Substitutions in an antibody Fv against a bacterial ribose-5-phosphate isomerase B

Target, a putative ribose-5-phosphate isomerase B from bacteria: MSKTIVIGSDHGGFNLKKVLIEALQDWGYTVEDEGPDCLDSCDYPLFAAKVVDKIKADNEKLGVLICGTGQGMTMTANRMGVRAALCTNEFLARMSREHNDARILCLGERVTGQGVALGILKAFLETDFGGDRHQRRIDLIDTVSK

Starting Fv: VH: EVQLVESGGGLIQPGGSLRLSCVVSGFDIDDHAMSWIRQAPGKGLEWVSVIGVFGQTQYADSVKGRFTISRDSSQNTLYLQMNSLRAEDTAVYYCARNELLRLAWGQGTLVTVSS VL: DIQMTQSPSPLSASVGDRVTITCQASQDISDYLNWYQQKPGKAPKLLIHDATTLEAGVPSRFSGSGSGTDFTFTISSLQPEDIATYYCQQSKKWPLTFGGGTKVEIK

Folding the sequences together gives this model.
Amino acid sequence: MSKTIVIGSDHGGFNLKKVLIEALQDWGYTVEDEGPDCLDSCDYPLFAAKVVDKIKADNEKLGVLICGTGQGMTMTANRMGVRAALCTNEFLARMSREHNDARILCLGERVTGQGVALGILKAFLETDFGGDRHQRRIDLIDTVSK
Amino acid sequence: EVQLVESGGGLIQPGGSLRLSCVVSGFDIDDHAMSWIRQAPGKGLEWVSVIGVFGQTQYADSVKGRFTISRDSSQNTLYLQMNSLRAEDTAVYYCARNELLRLAWGQGTLVTVSS
Amino acid sequence: DIQMTQSPSPLSASVGDRVTITCQASQDISDYLNWYQQKPGKAPKLLIHDATTLEAGVPSRFSGSGSGTDFTFTISSLQPEDIATYYCQQSKKWPLTFGGGTKVEIK
């Protein structure tokens, strides 16, 4: 069971990131905030890369990436080779974990209200990977993307 | 009304074991991170252990390997199993609920480890 | 771990005095700081959360200020019932850590 969550955003996801950090701490998680630490305009791929690198280095960690829509964070993380899921509801969050072993949850601050985002995050964190047949299909994701 | 009631403290010899209990009411124990925090006589407050919303546990280095935090959702009860007790474990042990980054405290139970 | 350094300890003051207690964190904790009051034989009681916000029912003579690493707790006019030990506590990271405490006494 993961004890550490690595979180990052761009300026467009900064406020939601703060809300999620507070909830994660309140729920008893260790949080590693990869930035940014202010609202100044910034380049989301740089912060996505920081989170992805930590997730690659430690199989026990899960990640959260937030930008305006979540799209850029999702695309960057997946191109870097860590399974990331953009989730707009709790069902997608549960399935992304249970079936796809998603390692990074992506959210859009302009898409998802704070209360719904907290519910999505909870669903992502409480759901374990199902393994078995799903593992084989996940391995194909890497094979076909070559 | 939120209440946290600790029990199970007492006098024990070094090397002994005790299990502390904290019965909570006014909330579901599974919805909050729950901690044990202790205070040696005349000393300050020291965090001991936490169990998170999804069952994840953390321990202070001074108790790691000797103490085990757990909960029973059906009885709304937090536990601290304390093994290999030492004199420096003598303290009042508080059960605490974490909510919105704030602690709500029980009244504590005294553990005295002495020959 | 985040170290919390609290001063003074102890503190003596007269009824009606302004009392100031400071708390310093070893790293930036933004506004994730709480202040507790503990009377002898009692559990700690939350007075201030998020550095500045009074808990419901807490008298307005109590206040908190600061952010980042330096925080201040103030009693604007000390009352006899304010005799207690006061603790700061950071809530930014696990493990939760506390200041060493400030025992406030009436001289």

The site comprised the helical target residues E22, Q25, D26 and W27, the following G28, Y29 and T30, the N-terminal M1 to K3, and a second helical patch of K122, L125 and E126. All structures and binding outcomes described here came from computation, and none was measured. Binder residues carry H: for the heavy chain or L: for the light chain and are numbered sequentially along each chain. Target residues have no prefix.

In the starting model, CDR-H3 held D26 through hydrogen bonds from the H:N98 side chain and the backbones of H:L100 and H:L101. H:A33 and H:V53 rested against W27, while H:F54 reached the second helical patch. The light chain met E22 through L:Y32, and Q25 through L:K92 and L:W94. Each variant was built on and compared with the template, meaning the best design up to that point.

Variant 1, H:F54L+H:Q58R, was predicted to impair binding severely. In the template, the H:F54 ring lay against Y29, K122, L125 and E126, and H:Q58 hydrogen-bonded to the backbone of G28. The variant could not be placed reliably on the target, so its contacts were unknown. Leucine may have covered too little of the patch, or the longer, charged arginine may have fitted poorly near G28. The two effects could not be separated.

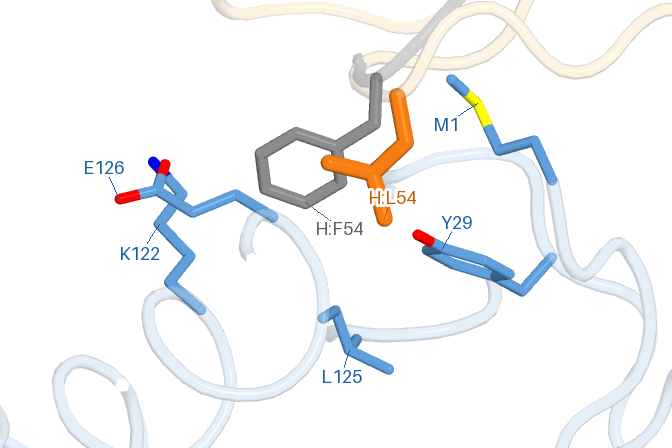
H:F54L laid onto the template's pose near M1, Y29, K122, L125 and E126, with the old side chain gray, the new one orange and target residues blue. Only one of the repeated predictions is pictured each time, with dashes for its possible hydrogen bonds; the text goes by what most predictions agree on, which may be fewer bonds.

With H:L100Y+H:L101I, variant 2, predicted binding was much weaker. Both leucines had offered backbone hydrogen bonds to D26, and H:L101 had also nestled against E22, Q25 and D26. No dependable complex emerged. Backbone bonds can in principle survive a change of side chain, but a bulky tyrosine or a beta-branched isoleucine could have shifted the loop that presented them.

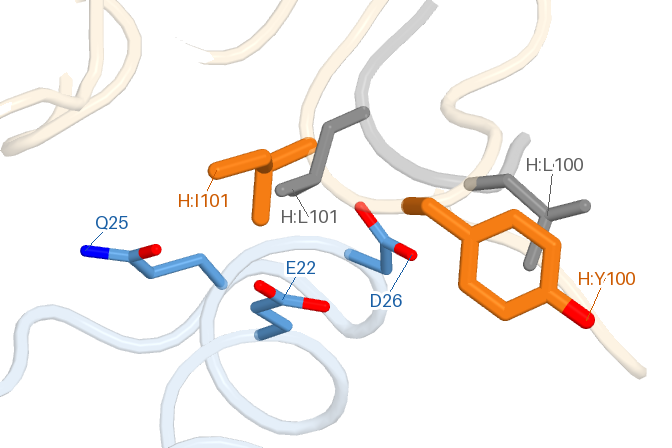
H:L100Y and H:L101I beside target E22, Q25 and D26.

Variant 3 carried H:A33T+H:L101I, and the modelled interface deteriorated sharply. The methyl group of H:A33, in CDR-H1, had touched W27, where threonine would add both bulk and a hydroxyl. With no trustworthy pose, any crowding remained conjecture. H:L101I was common to this loss and the previous one, which made it a suspect, although it had not been tested alone.

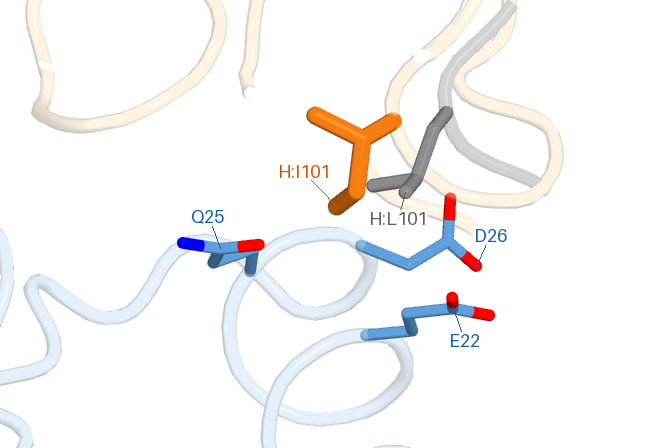
H:L101I with target E22, Q25 and D26.

Variant 4, H:Q58N+H:E99Y, was predicted to improve binding. The shorter H:N58 gave up the hydrogen bond to the G28 backbone and only grazed K3 and T30. H:Y99, like the glutamate before it, made marginal contact with D26. These contacts did not explain the gain. Removing a negative charge near the acidic D26 was one plausible contribution, but neither substitution was isolated. Both were carried into the new template.

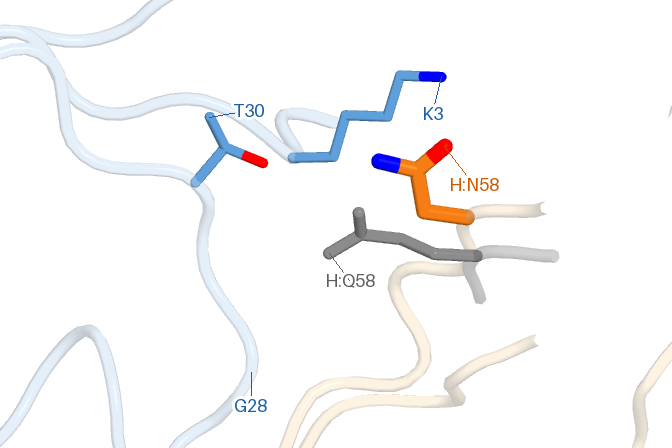
H:Q58N near target K3, G28 and T30.

H:V53T+L:Y32N, variant 5, was expected to reduce affinity greatly. H:V53 in CDR-H2 had leaned on W27 and shared a backbone-to-backbone hydrogen bond with it. L:Y32 in CDR-L1 had both packed against and hydrogen-bonded to E22. The variant's placement was uncertain. Threonine would put a hydroxyl where a methyl group had been, next to tryptophan, and asparagine would remove the ring beside E22, so either could have been responsible.

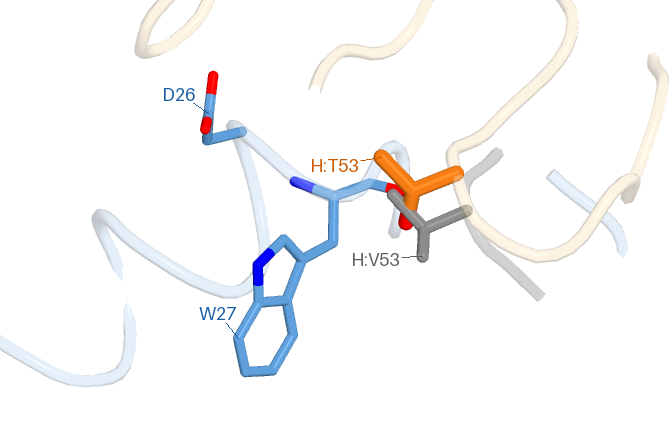
H:V53T next to target D26 and W27.

Variant 6 combined H:Y99M+H:L101F and was predicted to diminish binding markedly. H:Y99 had only brushed D26, whereas H:L101 had sat closely against E22, Q25 and D26. The model gave no reliable new contacts. A rigid phenyl ring at the more engaged position seemed the likelier problem, though losing the tyrosine may also have mattered.

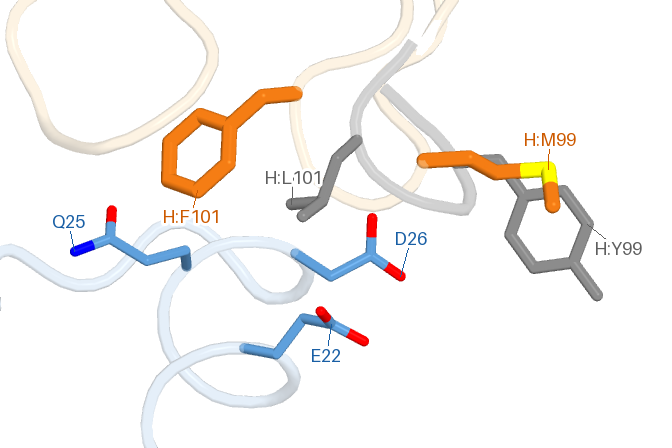
H:Y99M and H:L101F superimposed on the template's pose, with target E22, Q25 and D26.

For variant 7, H:G52P+H:L100I, predicted binding was far weaker. H:G52 had lain at the edge of contact with W27 and G28, and the H:L100 backbone had bonded to D26. No convincing pose was found. Proline restricts backbone angles that glycine leaves free, and isoleucine branches close to the main chain, so either CDR-H2 or CDR-H3 might have been distorted.

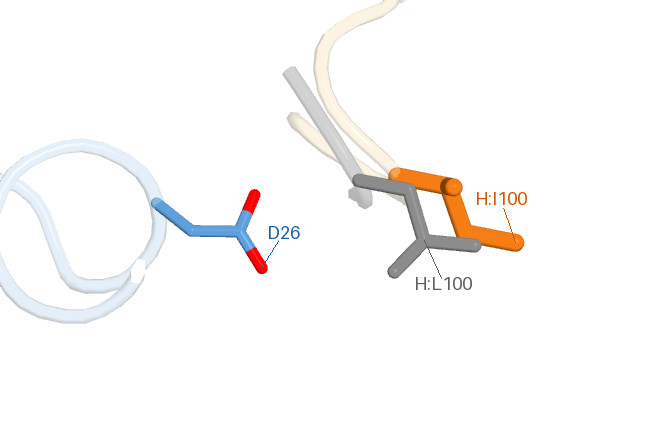
H:L100I overlaid on the template's pose beside target D26.

The single substitution H:L101N, variant 8, made the modelled interface deteriorate badly. Leucine's packing against E22, Q25 and D26 and its backbone bond to D26 gave way to an unresolved arrangement. Here the loss could be assigned to one position. Asparagine is roughly leucine-shaped but smaller and polar, which suggested that an amide could not replace leucine's packing surface, even among polar target residues.

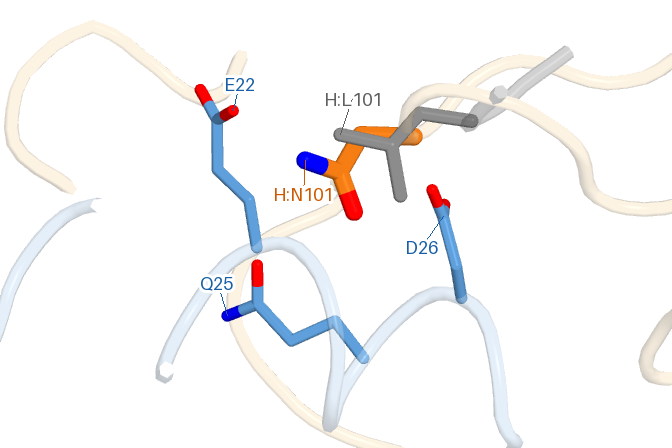
H:L101N facing target E22, Q25 and D26.

Variant 9, H:N58E, was predicted to impair binding strongly. H:N58 had made only glancing contact with K3 and T30, and the variant had no credible pose, so the contacts left the result unexplained. Glutamate might have seemed a natural partner for K3, but a nearby lysine does not guarantee a salt bridge. Extra negative charge may instead have been unfavourable at a site containing E22, D26 and E126.

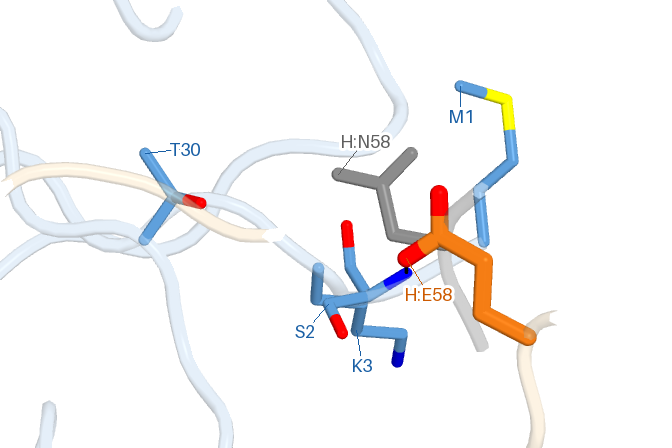
H:N58E near target M1, S2, K3 and T30.

Variant 10, H:V53I+H:L101H, left predicted binding essentially unchanged. H:I53 preserved both the backbone hydrogen bond and the packing with W27, consistent with a conservative nonpolar exchange. H:H101 kept the backbone bond to D26 and the packing against E22. It lost the packing against Q25 and D26, but its side chain gained a hydrogen bond to the E22 backbone. That bond may have offset the lost contact, although compensation by H:I53 was also possible. The template was retained.

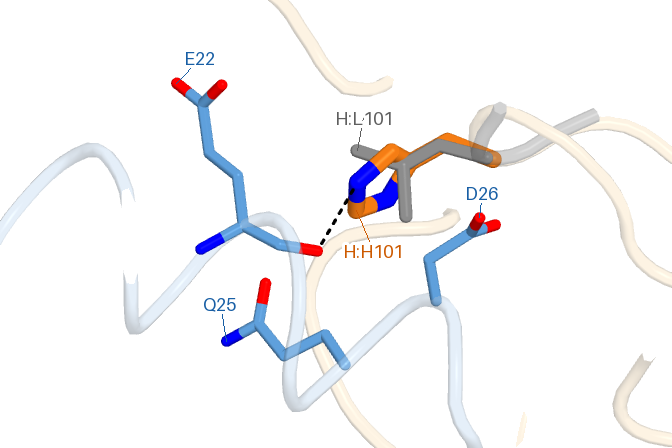
H:L101H alongside target E22, Q25 and D26.

H:G52H alone, variant 11, was expected to reduce affinity substantially. The glycine had scarcely touched W27 and G28, but it directly preceded H:V53, whose backbone bonded to the target. The histidine variant yielded no well-defined complex. Glycine was probably useful because it lacks a side chain, which could allow a close approach or a particular loop shape.

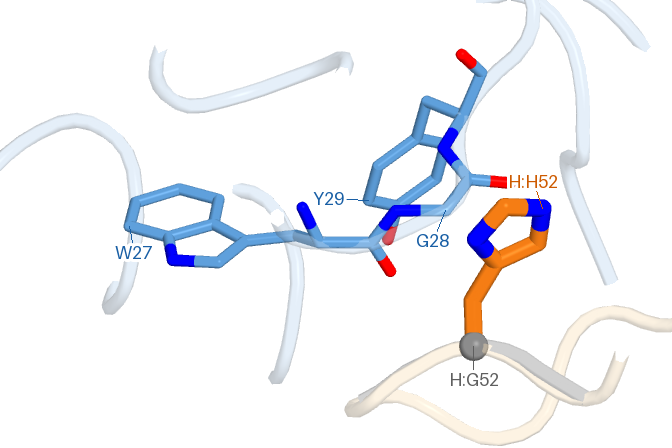
H:G52H laid onto the template's pose by target W27, G28 and Y29.

In variant 12, H:G52Y+H:V53T, the modelled interface deteriorated drastically. Both substitutions fell where CDR-H2 met W27, and the pose was too uncertain to show whether the packing and backbone bond of H:V53 survived. The result agreed with the idea that a ring did not fit in place of H:G52. It could not establish a separate cost for threonine.

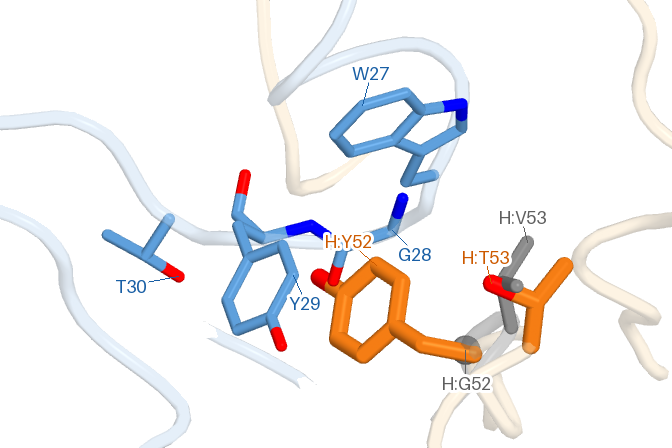
H:G52Y and H:V53T superimposed on the template's pose, with target W27, G28, Y29 and T30.

Variant 13 introduced H:L101T+L:Y32K and was predicted to diminish binding severely. The original leucine and tyrosine had both packed against E22, with tyrosine adding a hydrogen bond. Lysine could in principle pair with that glutamate, but no reliable pose supported such a bridge. Replacing both packing side chains, one with a short beta-branched residue and one with a flexible charged one, may have left this part of the helix poorly supported.

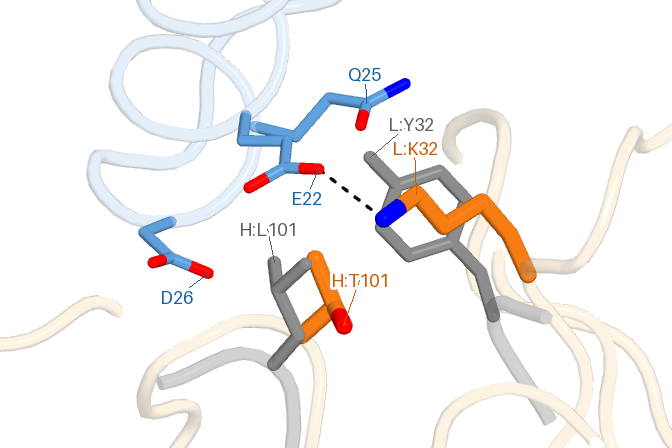
H:L101T and L:Y32K around target E22, Q25 and D26.

Variant 14, H:N98Q, was predicted to boost binding. Asparagine had hydrogen-bonded to both the side chain and the backbone of D26. Glutamine, longer by a methylene, kept the side-chain bond and packed against D26 in place of the backbone bond. Elsewhere, H:L101 lost its packing against D26, and the backbone of H:T57 gained a hydrogen bond to K3. The extra reach may have let the Fv settle in a slightly different position. This variant became the template.

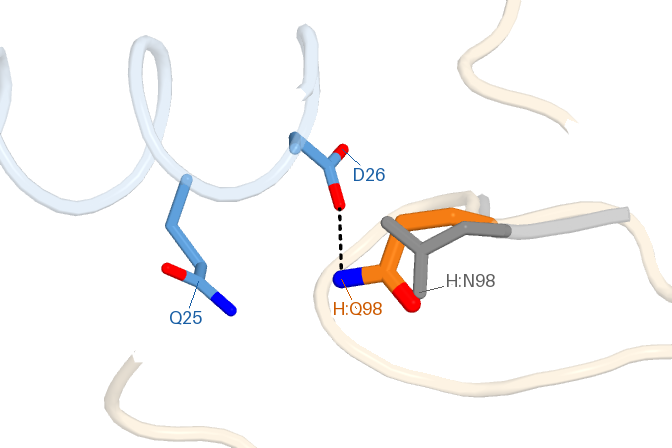
H:N98Q with target Q25 and D26.

With H:L101F on its own, variant 15, predicted binding was much weaker. In this template, leucine had contacted E22 and Q25 while its backbone bonded to D26. The phenylalanine variant could not be positioned with confidence. Since histidine had been tolerated in variant 10, a ring as such was unlikely to be the obstacle. Phenylalanine's greater size, or its inability to hydrogen-bond through its side chain, was a better explanation.

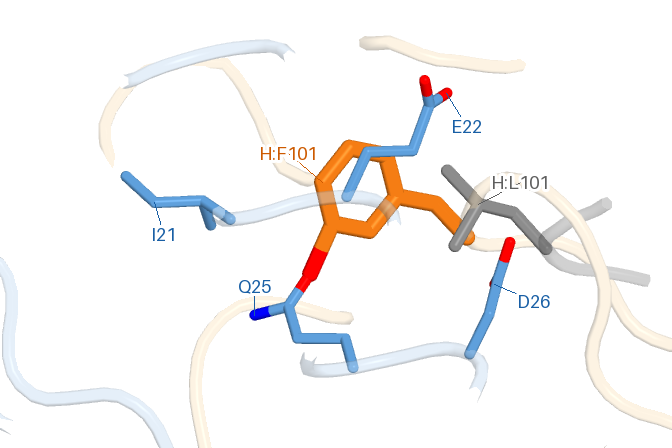
H:L101F near target I21, E22, Q25 and D26.

Variant 16, L:Y32N+L:S91N, was expected to enhance affinity. L:N32 lost tyrosine's packing but still hydrogen-bonded to E22. In CDR-L3, L:N91 formed a hydrogen bond to Q25, which serine had hardly reached. H:L101 regained its packing against D26, while L:D31 came close to the like-charged E22, a possible cost. The new bond and restored packing may have outweighed these losses, and both substitutions were kept. L:Y32N had also been part of variant 5, so either H:V53T had caused that loss or the value of L:N32 depended on its neighbours.

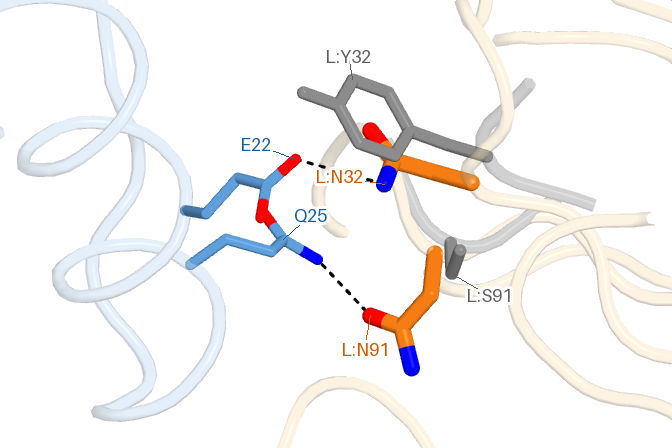
L:Y32N and L:S91N beside target E22 and Q25.

Variant 16 was the best design overall, with predicted binding far stronger than that of the starting Fv. It carried H:Q58N+H:N98Q+H:E99Y+L:Y32N+L:S91N, and its interface was modelled with confidence. In that model H:Q98 still packed against D26, although their hydrogen bond was no longer seen.

Final Fv: VH: EVQLVESGGGLIQPGGSLRLSCVVSGFDIDDHAMSWIRQAPGKGLEWVSVIGVFGQTNYADSVKGRFTISRDSSQNTLYLQMNSLRAEDTAVYYCARQYLLRLAWGQGTLVTVSS VL: DIQMTQSPSPLSASVGDRVTITCQASQDISDNLNWYQQKPGKAPKLLIHDATTLEAGVPSRFSGSGSGTDFTFTISSLQPEDIATYYCQQNKKWPLTFGGGTKVEIK

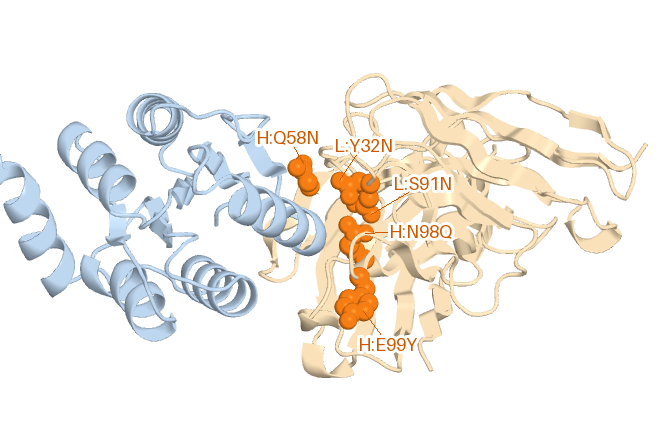
The whole final complex, with the target pale blue, the binder pale orange and side chains that differ from the start shown as orange spheres.

Taken together, the predictions favoured a binder that followed the target from E22 to Y29 closely, often through backbone hydrogen bonds. CDR-H3 carried the centre, with the backbones of H:L100 and H:L101 bonded to D26 and glutamine preferred to asparagine at H:98. Leucine suited H:101, and histidine was tolerated there alongside H:V53I. Around W27, the favoured pattern was a small H:A33, glycine at H:52, a nonpolar valine or isoleucine at H:53, and the H:Q56 amide bonded to the target backbone. The aromatic H:F54 covered Y29 and the second helical patch, though neither it nor H:A33 was varied alone. On the light chain, the predictions favoured the paired amides L:N32 and L:N91 facing E22 and Q25, with L:W94 against Q25 and G28. At the rim, they favoured the uncharged combination of H:N58 and H:Y99.

The predictions argued most clearly against asparagine or phenylalanine at H:101, histidine at H:52 and glutamate at H:58, each of which was damaging alone. Beta-branched residues at H:101, proline or tyrosine at H:52, threonine at H:53 and replacements of H:L100 also looked best avoided, on the less direct evidence of paired substitutions.